Substitutions in a minibinder against an REase AHJR-like domain-containing protein

The surface that this binder covers on its target, an REase AHJR-like domain-containing protein, has two parts. One is a short strand flanked by lysine-bearing loops, and the other is a neighboring helix with a mix of nonpolar and polar side chains.

Target sequence: MIQIDRDENKEILKESVAYLENRGFEHIQADVEGYETPKSYHKKDSDVVITPDIVADRAGIKHYFEISLKSEKPRQLKSKWQFLDTLTRMRNQRFKIITRRGHYKFTDEMLKDLNLEKNLIKL

Starting binder, 67 residues: SKLEEIEKFLEKVKDKGAKEFIKELKKLFKKYGLEINIMNVTEDEETGKVLSADLWYTDDTKELLNQ

Predicted starting complex, target first:
Amino acid sequence: MIQIDRDENKEILKESVAYLENRGFEHIQADVEGYETPKSYHKKDSDVVITPDIVADRAGIKHYFEISLKSEKPRQLKSKWQFLDTLTRMRNQRFKIITRRGHYKFTDEMLKDLNLEKNLIKL
Amino acid sequence: SKLEEIEKFLEKVKDKGAKEFIKELKKLFKKYGLEINIMNVTEDEETGKVLSADLWYTDDTKELLNQ
Repeated sequence: MIQIDRDENKEILKESVAYLENRGFEHIQADVEGYETPKSYHKKDSDVVITPDIVADRAGIKHYFEISLKSEKPRQLKSKWQFLDTLTRMRNQRFKIITRRGHYKFTDEMLKDLNLEKNLIKL
Repeated sequence: SKLEEIEKFLEKVKDKGAKEFIKELKKLFKKYGLEINIMNVTEDEETGKVLSADLWYTDDTKELLNQ
């Protein structure tokens, strides 16, 4: 899966939400019990739908977070991250990638290809 | 439907060039309190008319426009 099979990655999603709460993020949206799910973006005339893994606010700035785990569909994941990077740049918002041990090499390669190395958060 | 009316209006605005297209689109969605995102806009180099654009709608936008 590219991603975001939240059912398969429920534990890292919960861990990420807890991490963000401890860093002062508020109004957190994620597909976790007790939280609202982030809204989805639909491309006109296409079946493409993108839903961010986590959306939250800190210091009045909206942030989008994507969890990076090894994927058999890296191209689809890159497209999702490029959309979110573009979206946040257009709106002066922030986009970050969250990963953990076991996934660093995959994540580093993806970020290098997309010039997003400065957007990484290691749990 | 509101969505069909909006799409017809936007097709007319494409002839005015990318700056005007983006301006009118943002104005229209502010009027209705909606979110639309425009990416990958291309223009005809000679006429300045918009040839293509990627439009992204949120769930909220789709729901409202179907009323």

At the start, the binder's second strand pairs with the target segment from Ser40 to Lys44, while its first strand lies against the target helix carrying Phe83, Thr86, Leu87, Met90 and Arg91. All structures and outcomes here are computed predictions, and none has been measured. Each step is made on, and compared with, the working design, meaning the best one so far.

Step 1. D54L, in the binder's second strand, gives a poorer predicted binder. Asp54 rests against target Lys43 and forms a salt bridge with it, whereas the leucine variant cannot be placed reliably on the target. Leucine is branched like aspartate but uncharged, so the missing charge pair is a likely cause.

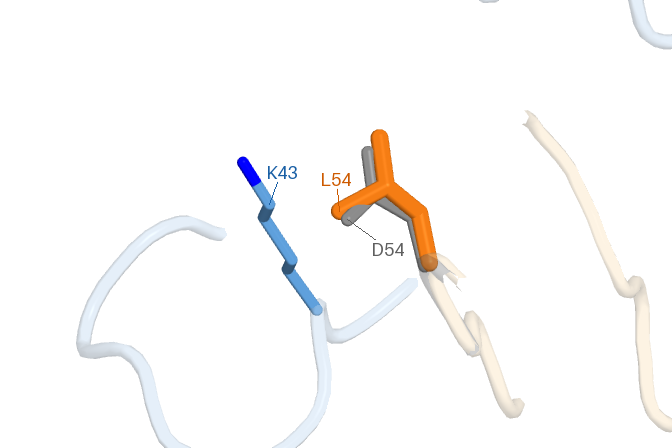
D54L beside target Lys43, with the old side chain in gray, the new one in orange and the target in blue. Dashes in these pictures mark polar contacts in a single prediction; the text follows the consensus of the predictions, so the two can differ.

Step 2. With D54Y, predicted binding is weaker. Tyrosine offers a ring and a hydroxyl but no negative charge for target Lys43, and again no dependable complex emerges. Both results suggest that the salt bridge matters, and Asp54 stays.

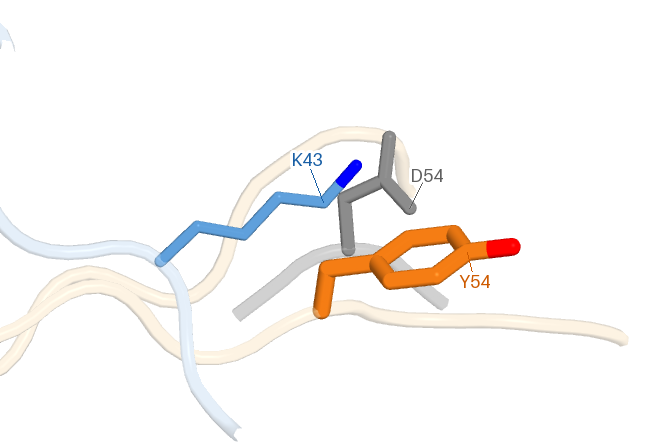
D54Y beside target Lys43.

Step 3. Y57N, farther along that strand, makes predicted affinity fall sharply. Tyr57 shares a backbone hydrogen bond with target His42 and leans on target Lys44; with asparagine, the binder's position is uncertain. Asparagine could make the same backbone bond, so the cost probably comes from losing the ring or from its lower tendency to form strands.

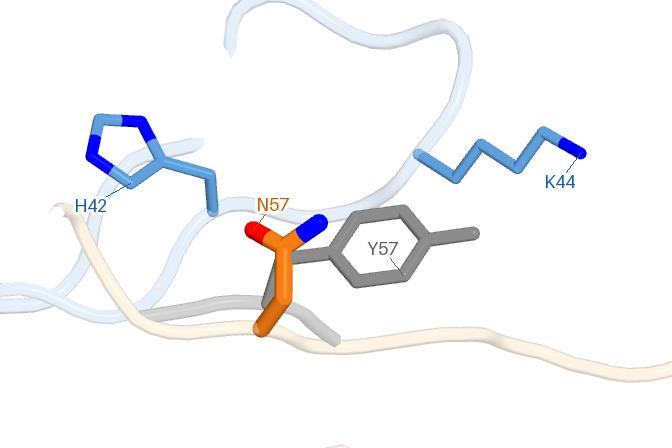
Y57N with target His42 and Lys44.

Step 4. E35Q and I36Y, in the loop before the binder's first strand, together weaken predicted binding. Glu35 forms salt bridges with target Lys39 and Arg91, while Ile36 has no consistent contact. The variant has no well-defined placement. Removing the charge or crowding the loop could each be responsible.

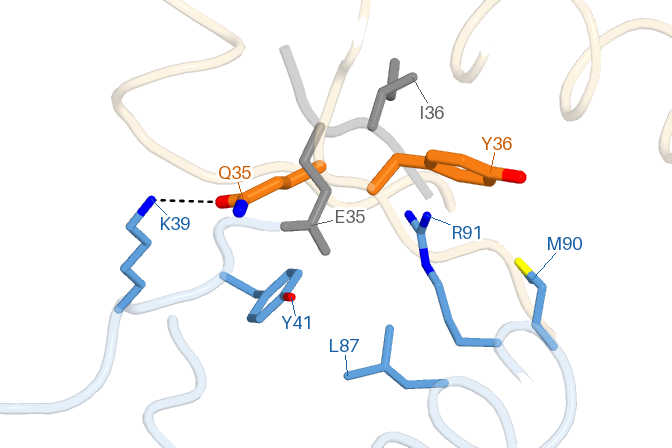
E35Q and I36Y with target Lys39, Tyr41, Leu87, Met90 and Arg91.

Step 5. W56I, in the second strand, yields a far poorer predicted binder. Trp56 touches target Tyr41, His42, Lys43, Val48, Ile50 and Phe83, linking the strand region to the helix. Isoleucine is hydrophobic and suits strands, but is probably too small to span this surface, and no reliable arrangement is found.

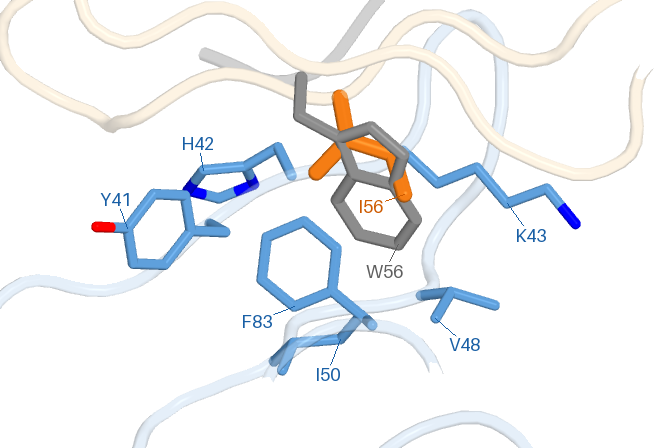
W56I among target Tyr41, His42, Lys43, Val48, Ile50 and Phe83.

Step 6. With K2E in the first helix and I38V in the first strand, predicted affinity rises. Position 2 has no lasting target contact before or after, and valine, like isoleucine, only grazes target Met90. Binder Tyr57 gains packing against target His42, but the contacts do not show which substitution helps. Both enter the working design.

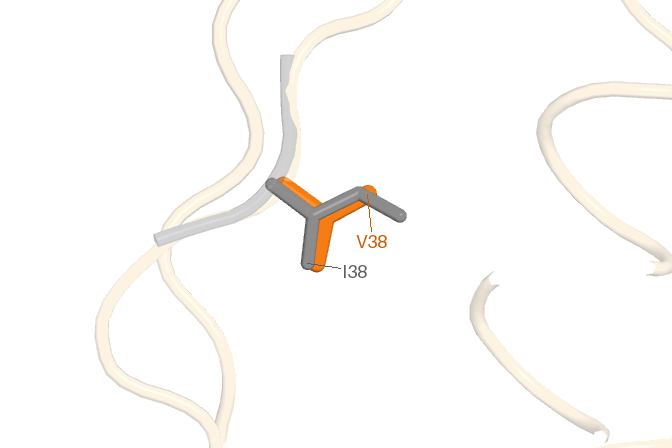
I38V, with no target residue near enough to draw.

Step 7. W56Y lowers predicted affinity. Tyrosine keeps contact with target Lys43 and Phe83 but loses Tyr41, His42, Val48 and Ile50. A single aromatic ring seems to do only part of the job of tryptophan's fused rings, and Trp56 is retained.

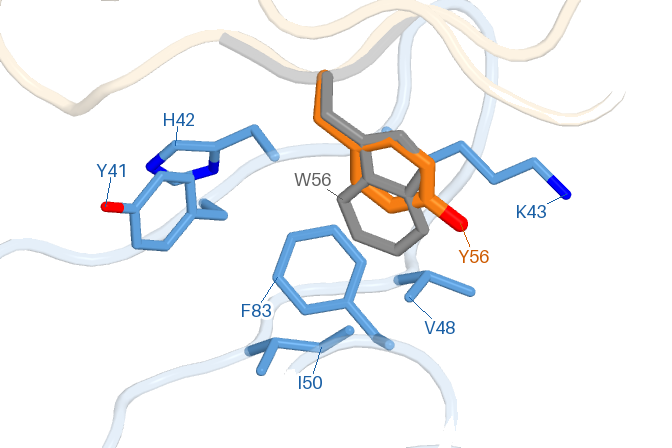
W56Y among target Tyr41, His42, Lys43, Val48, Ile50 and Phe83.

Step 8. Combining W56V with D60Y, in the third helix, makes predicted binding much weaker. The pair removes both the broad tryptophan ring and the charge that Asp60 uses in a salt bridge to target Lys39, leaving the complex unresolved. The result resembles step 5, although the loss cannot be divided between the substitutions.

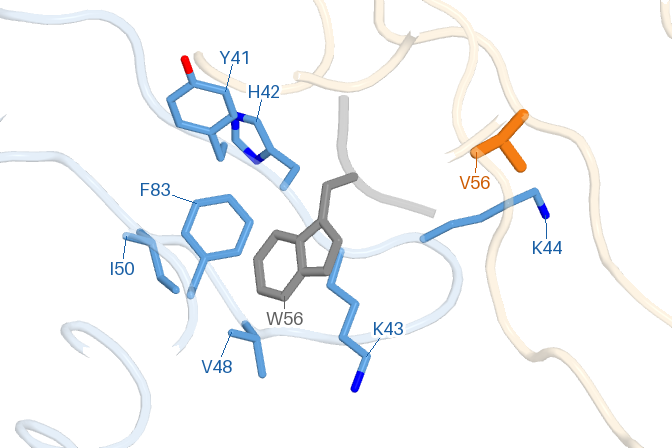
W56V laid onto the earlier design's pose, with target Tyr41, His42, Lys43, Lys44, Val48, Ile50 and Phe83.

Step 9. E24Q, in the second helix, gives a better predicted binder. The substitution removes a negative charge with little change in shape. Neither side chain touches the target consistently, so the contacts do not explain the gain. Gln24 is carried forward.

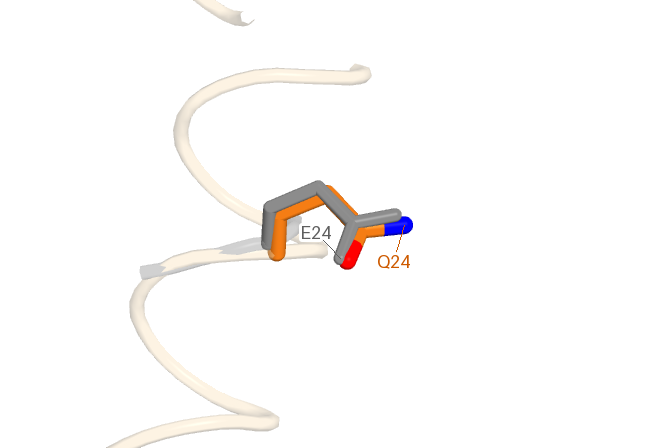
E24Q, with no target residue close enough to show.

Step 10. After M39Q, in the first strand, predicted affinity falls. Met39 nestles against target Phe83, Thr86, Leu87 and Met90. Glutamine keeps the first two and hydrogen-bonds to the Phe83 backbone, and binder Glu35 gains a hydrogen bond to target Tyr41. These polar additions apparently fail to repay the lost nonpolar contact with Leu87 and Met90, and Met39 stays.

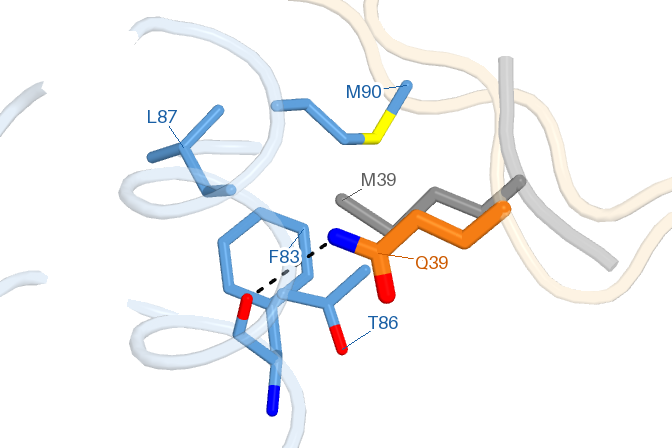
M39Q with target Phe83, Thr86, Leu87 and Met90.

Step 11. T58K, at the end of the second strand, produces a much poorer predicted binder. Thr58 sits against target Lys39 and Tyr41, while the lysine variant finds no clear position. A long, positive side chain may fit badly here and be repelled by Lys39.

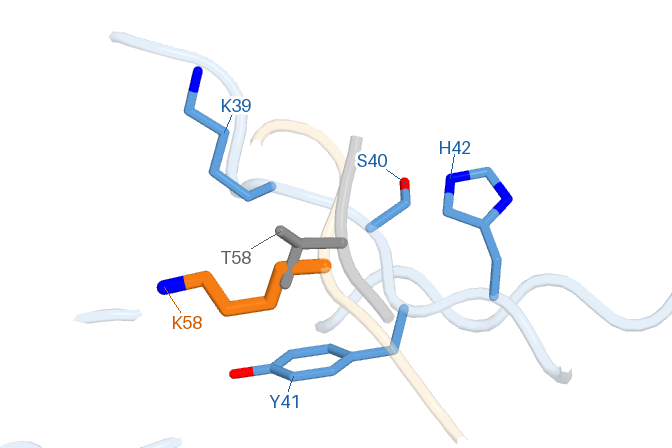
T58K with target Lys39, Ser40, Tyr41 and His42.

Step 12. With D59Y, at the start of the third helix, predicted affinity drops steeply. Asp59 hydrogen-bonds to the backbone of target Ser40 through both its backbone and its side chain, and also bonds to target His42. A bulky tyrosine probably cannot reproduce this compact network, and the variant's placement is unreliable.

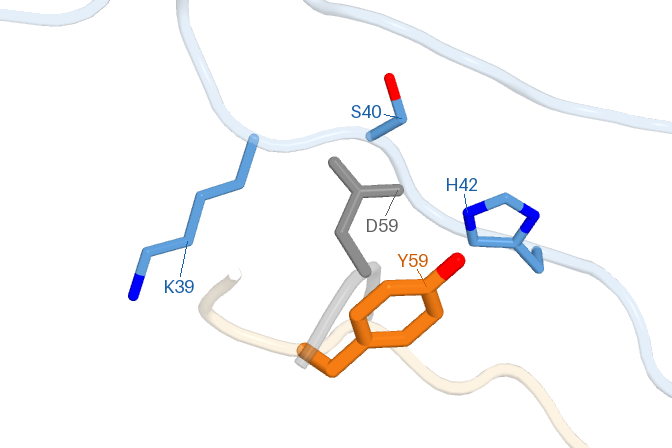
D59Y with target Lys39, Ser40 and His42.

Step 13. K26Y, in the second helix, strengthens predicted binding. Lys26 has no regular target contact, and Tyr26 only brushes target Met90 and Arg91. More changes along the binder's first helix: Glu2 gains a salt bridge to target Arg91, Glu5 meets target Asn92, and Ile6 meets target Met90. The ring may help seat that helix against the target. Tyr26 joins the working design.

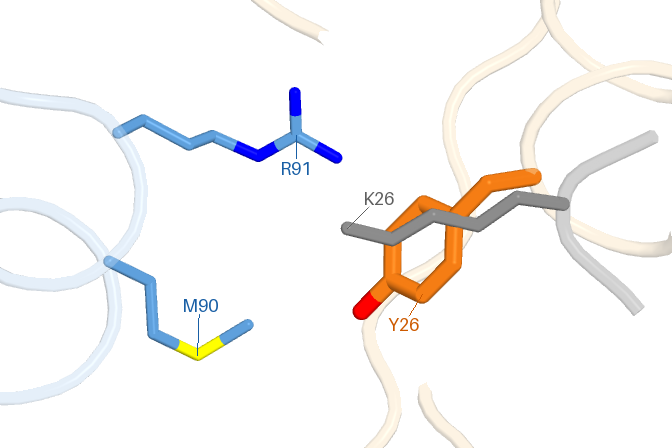
K26Y with target Met90 and Arg91.

Step 14. N40E, in the loop after the first strand, combined with W56Y gives a poorer predicted binder. Position 40 makes no persistent target contact in either form. Tyr56 reaches target His42, Lys43 and Phe83 but misses Tyr41, Val48 and Ile50. Step 7 suggests that the smaller ring could account for the loss, leaving the effect of N40E unknown.

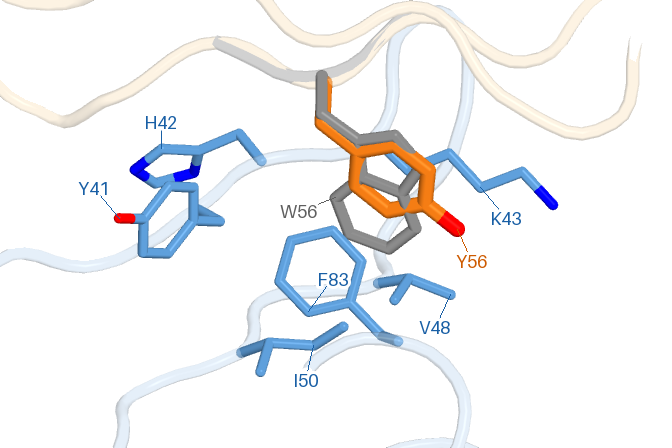
W56Y with target Tyr41, His42, Lys43, Val48, Ile50 and Phe83.

Step 15. With I36N, predicted binding is far weaker. In the working design, the backbone of Ile36 now hydrogen-bonds to target Arg91; the variant gives no trustworthy complex. That bond needs no particular side chain, so isoleucine may act indirectly, holding the binder's loop in shape through nonpolar packing.

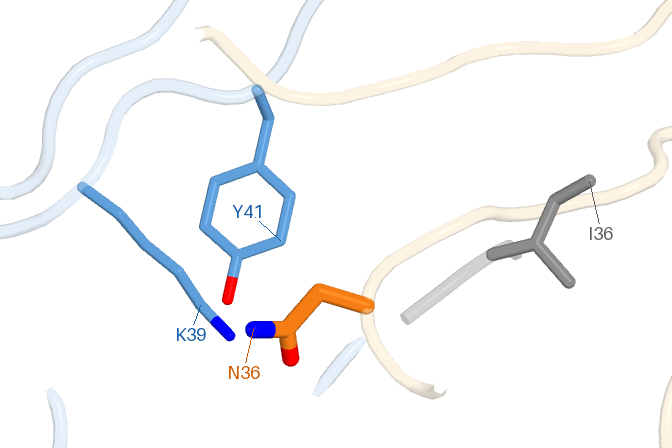
I36N laid onto the earlier design's pose, with target Lys39 and Tyr41.

Step 16. D59R brings a large fall in predicted affinity. It removes the carboxylate that bonds to target Ser40 and His42 and adds a positive charge near target Lys39, and no settled binding position results. Since neutral tyrosine also does badly, losing the short hydrogen-bond acceptor is a likelier shared cause than repulsion.

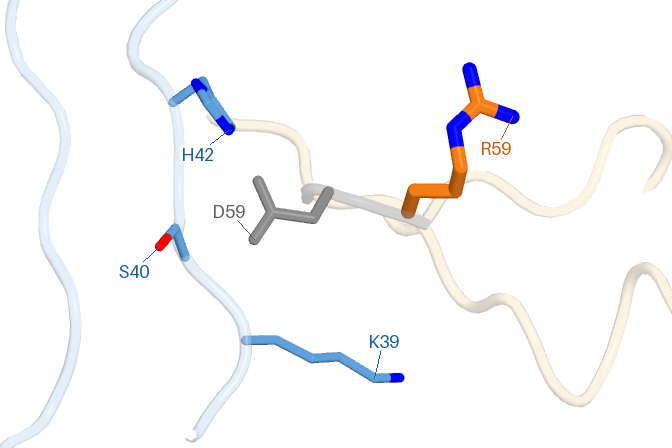
D59R with target Lys39, Ser40 and His42.

Step 17. W56Y together with T58S makes a far poorer predicted binder. Tyr56 again keeps only target His42, Lys43 and Phe83. Thr58 by now rests on target Tyr41 alone, and serine touches target Lys39 instead. Binder Ile6 also loses target Met90 and Arg91, though binder Asn37 gains Met90. The fall exceeds that for W56Y alone, perhaps because neither position now covers Tyr41, but T58S is not tested separately.

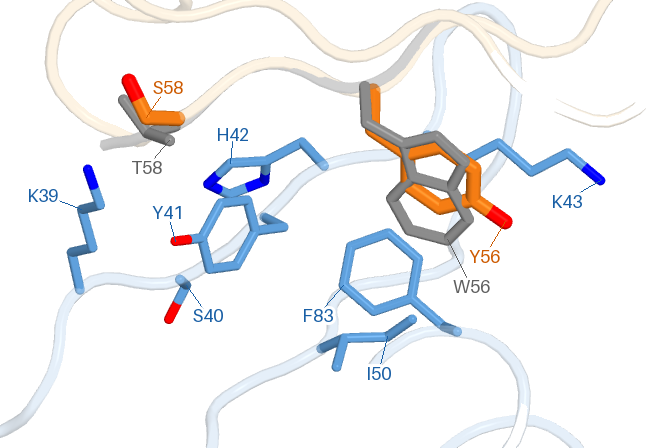
W56Y and T58S with target Lys39, Ser40, Tyr41, His42, Lys43, Ile50 and Phe83.

The best design overall is the one from step 13, carrying K2E, E24Q, K26Y and I38V. It is a far better predicted binder than the start, and its interface is modelled with confidence.

Final sequence: SELEEIEKFLEKVKDKGAKEFIKQLYKLFKKYGLEINVMNVTEDEETGKVLSADLWYTDDTKELLNQ

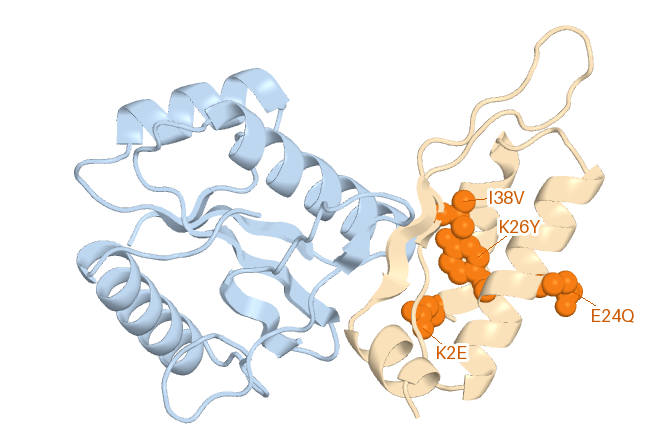
The final complex, with the target in pale blue, the binder in pale orange and the side chains changed by K2E, E24Q, K26Y and I38V as orange spheres.

Along the target's strand, the predictions favor backbone pairing through binder Leu55, Tyr57 and Asp59, supported by well-matched side chains. These are an acid at 54 for target Lys43, tryptophan at 56 to reach from the strand to target Phe83, tyrosine at 57, a compact threonine at 58 for target Tyr41, and aspartate at 59 for target Ser40 and His42.

Against the target's helix, they favor nonpolar Met39 on the binder, with Glu35, Asn37 and the backbone of Ile36 engaging target Arg91. Tyrosine at binder position 26 accompanies a wider interface, in which binder Glu2 pairs with target Arg91 and binder Ile6 and Phe9 cover target Met90.

The predictions argue against shrinking binder Trp56, replacing Asp54 or Asp59 with bulkier nonacidic residues, placing positive charge at 58 or 59, and putting polar amides at 36, 39 or 57.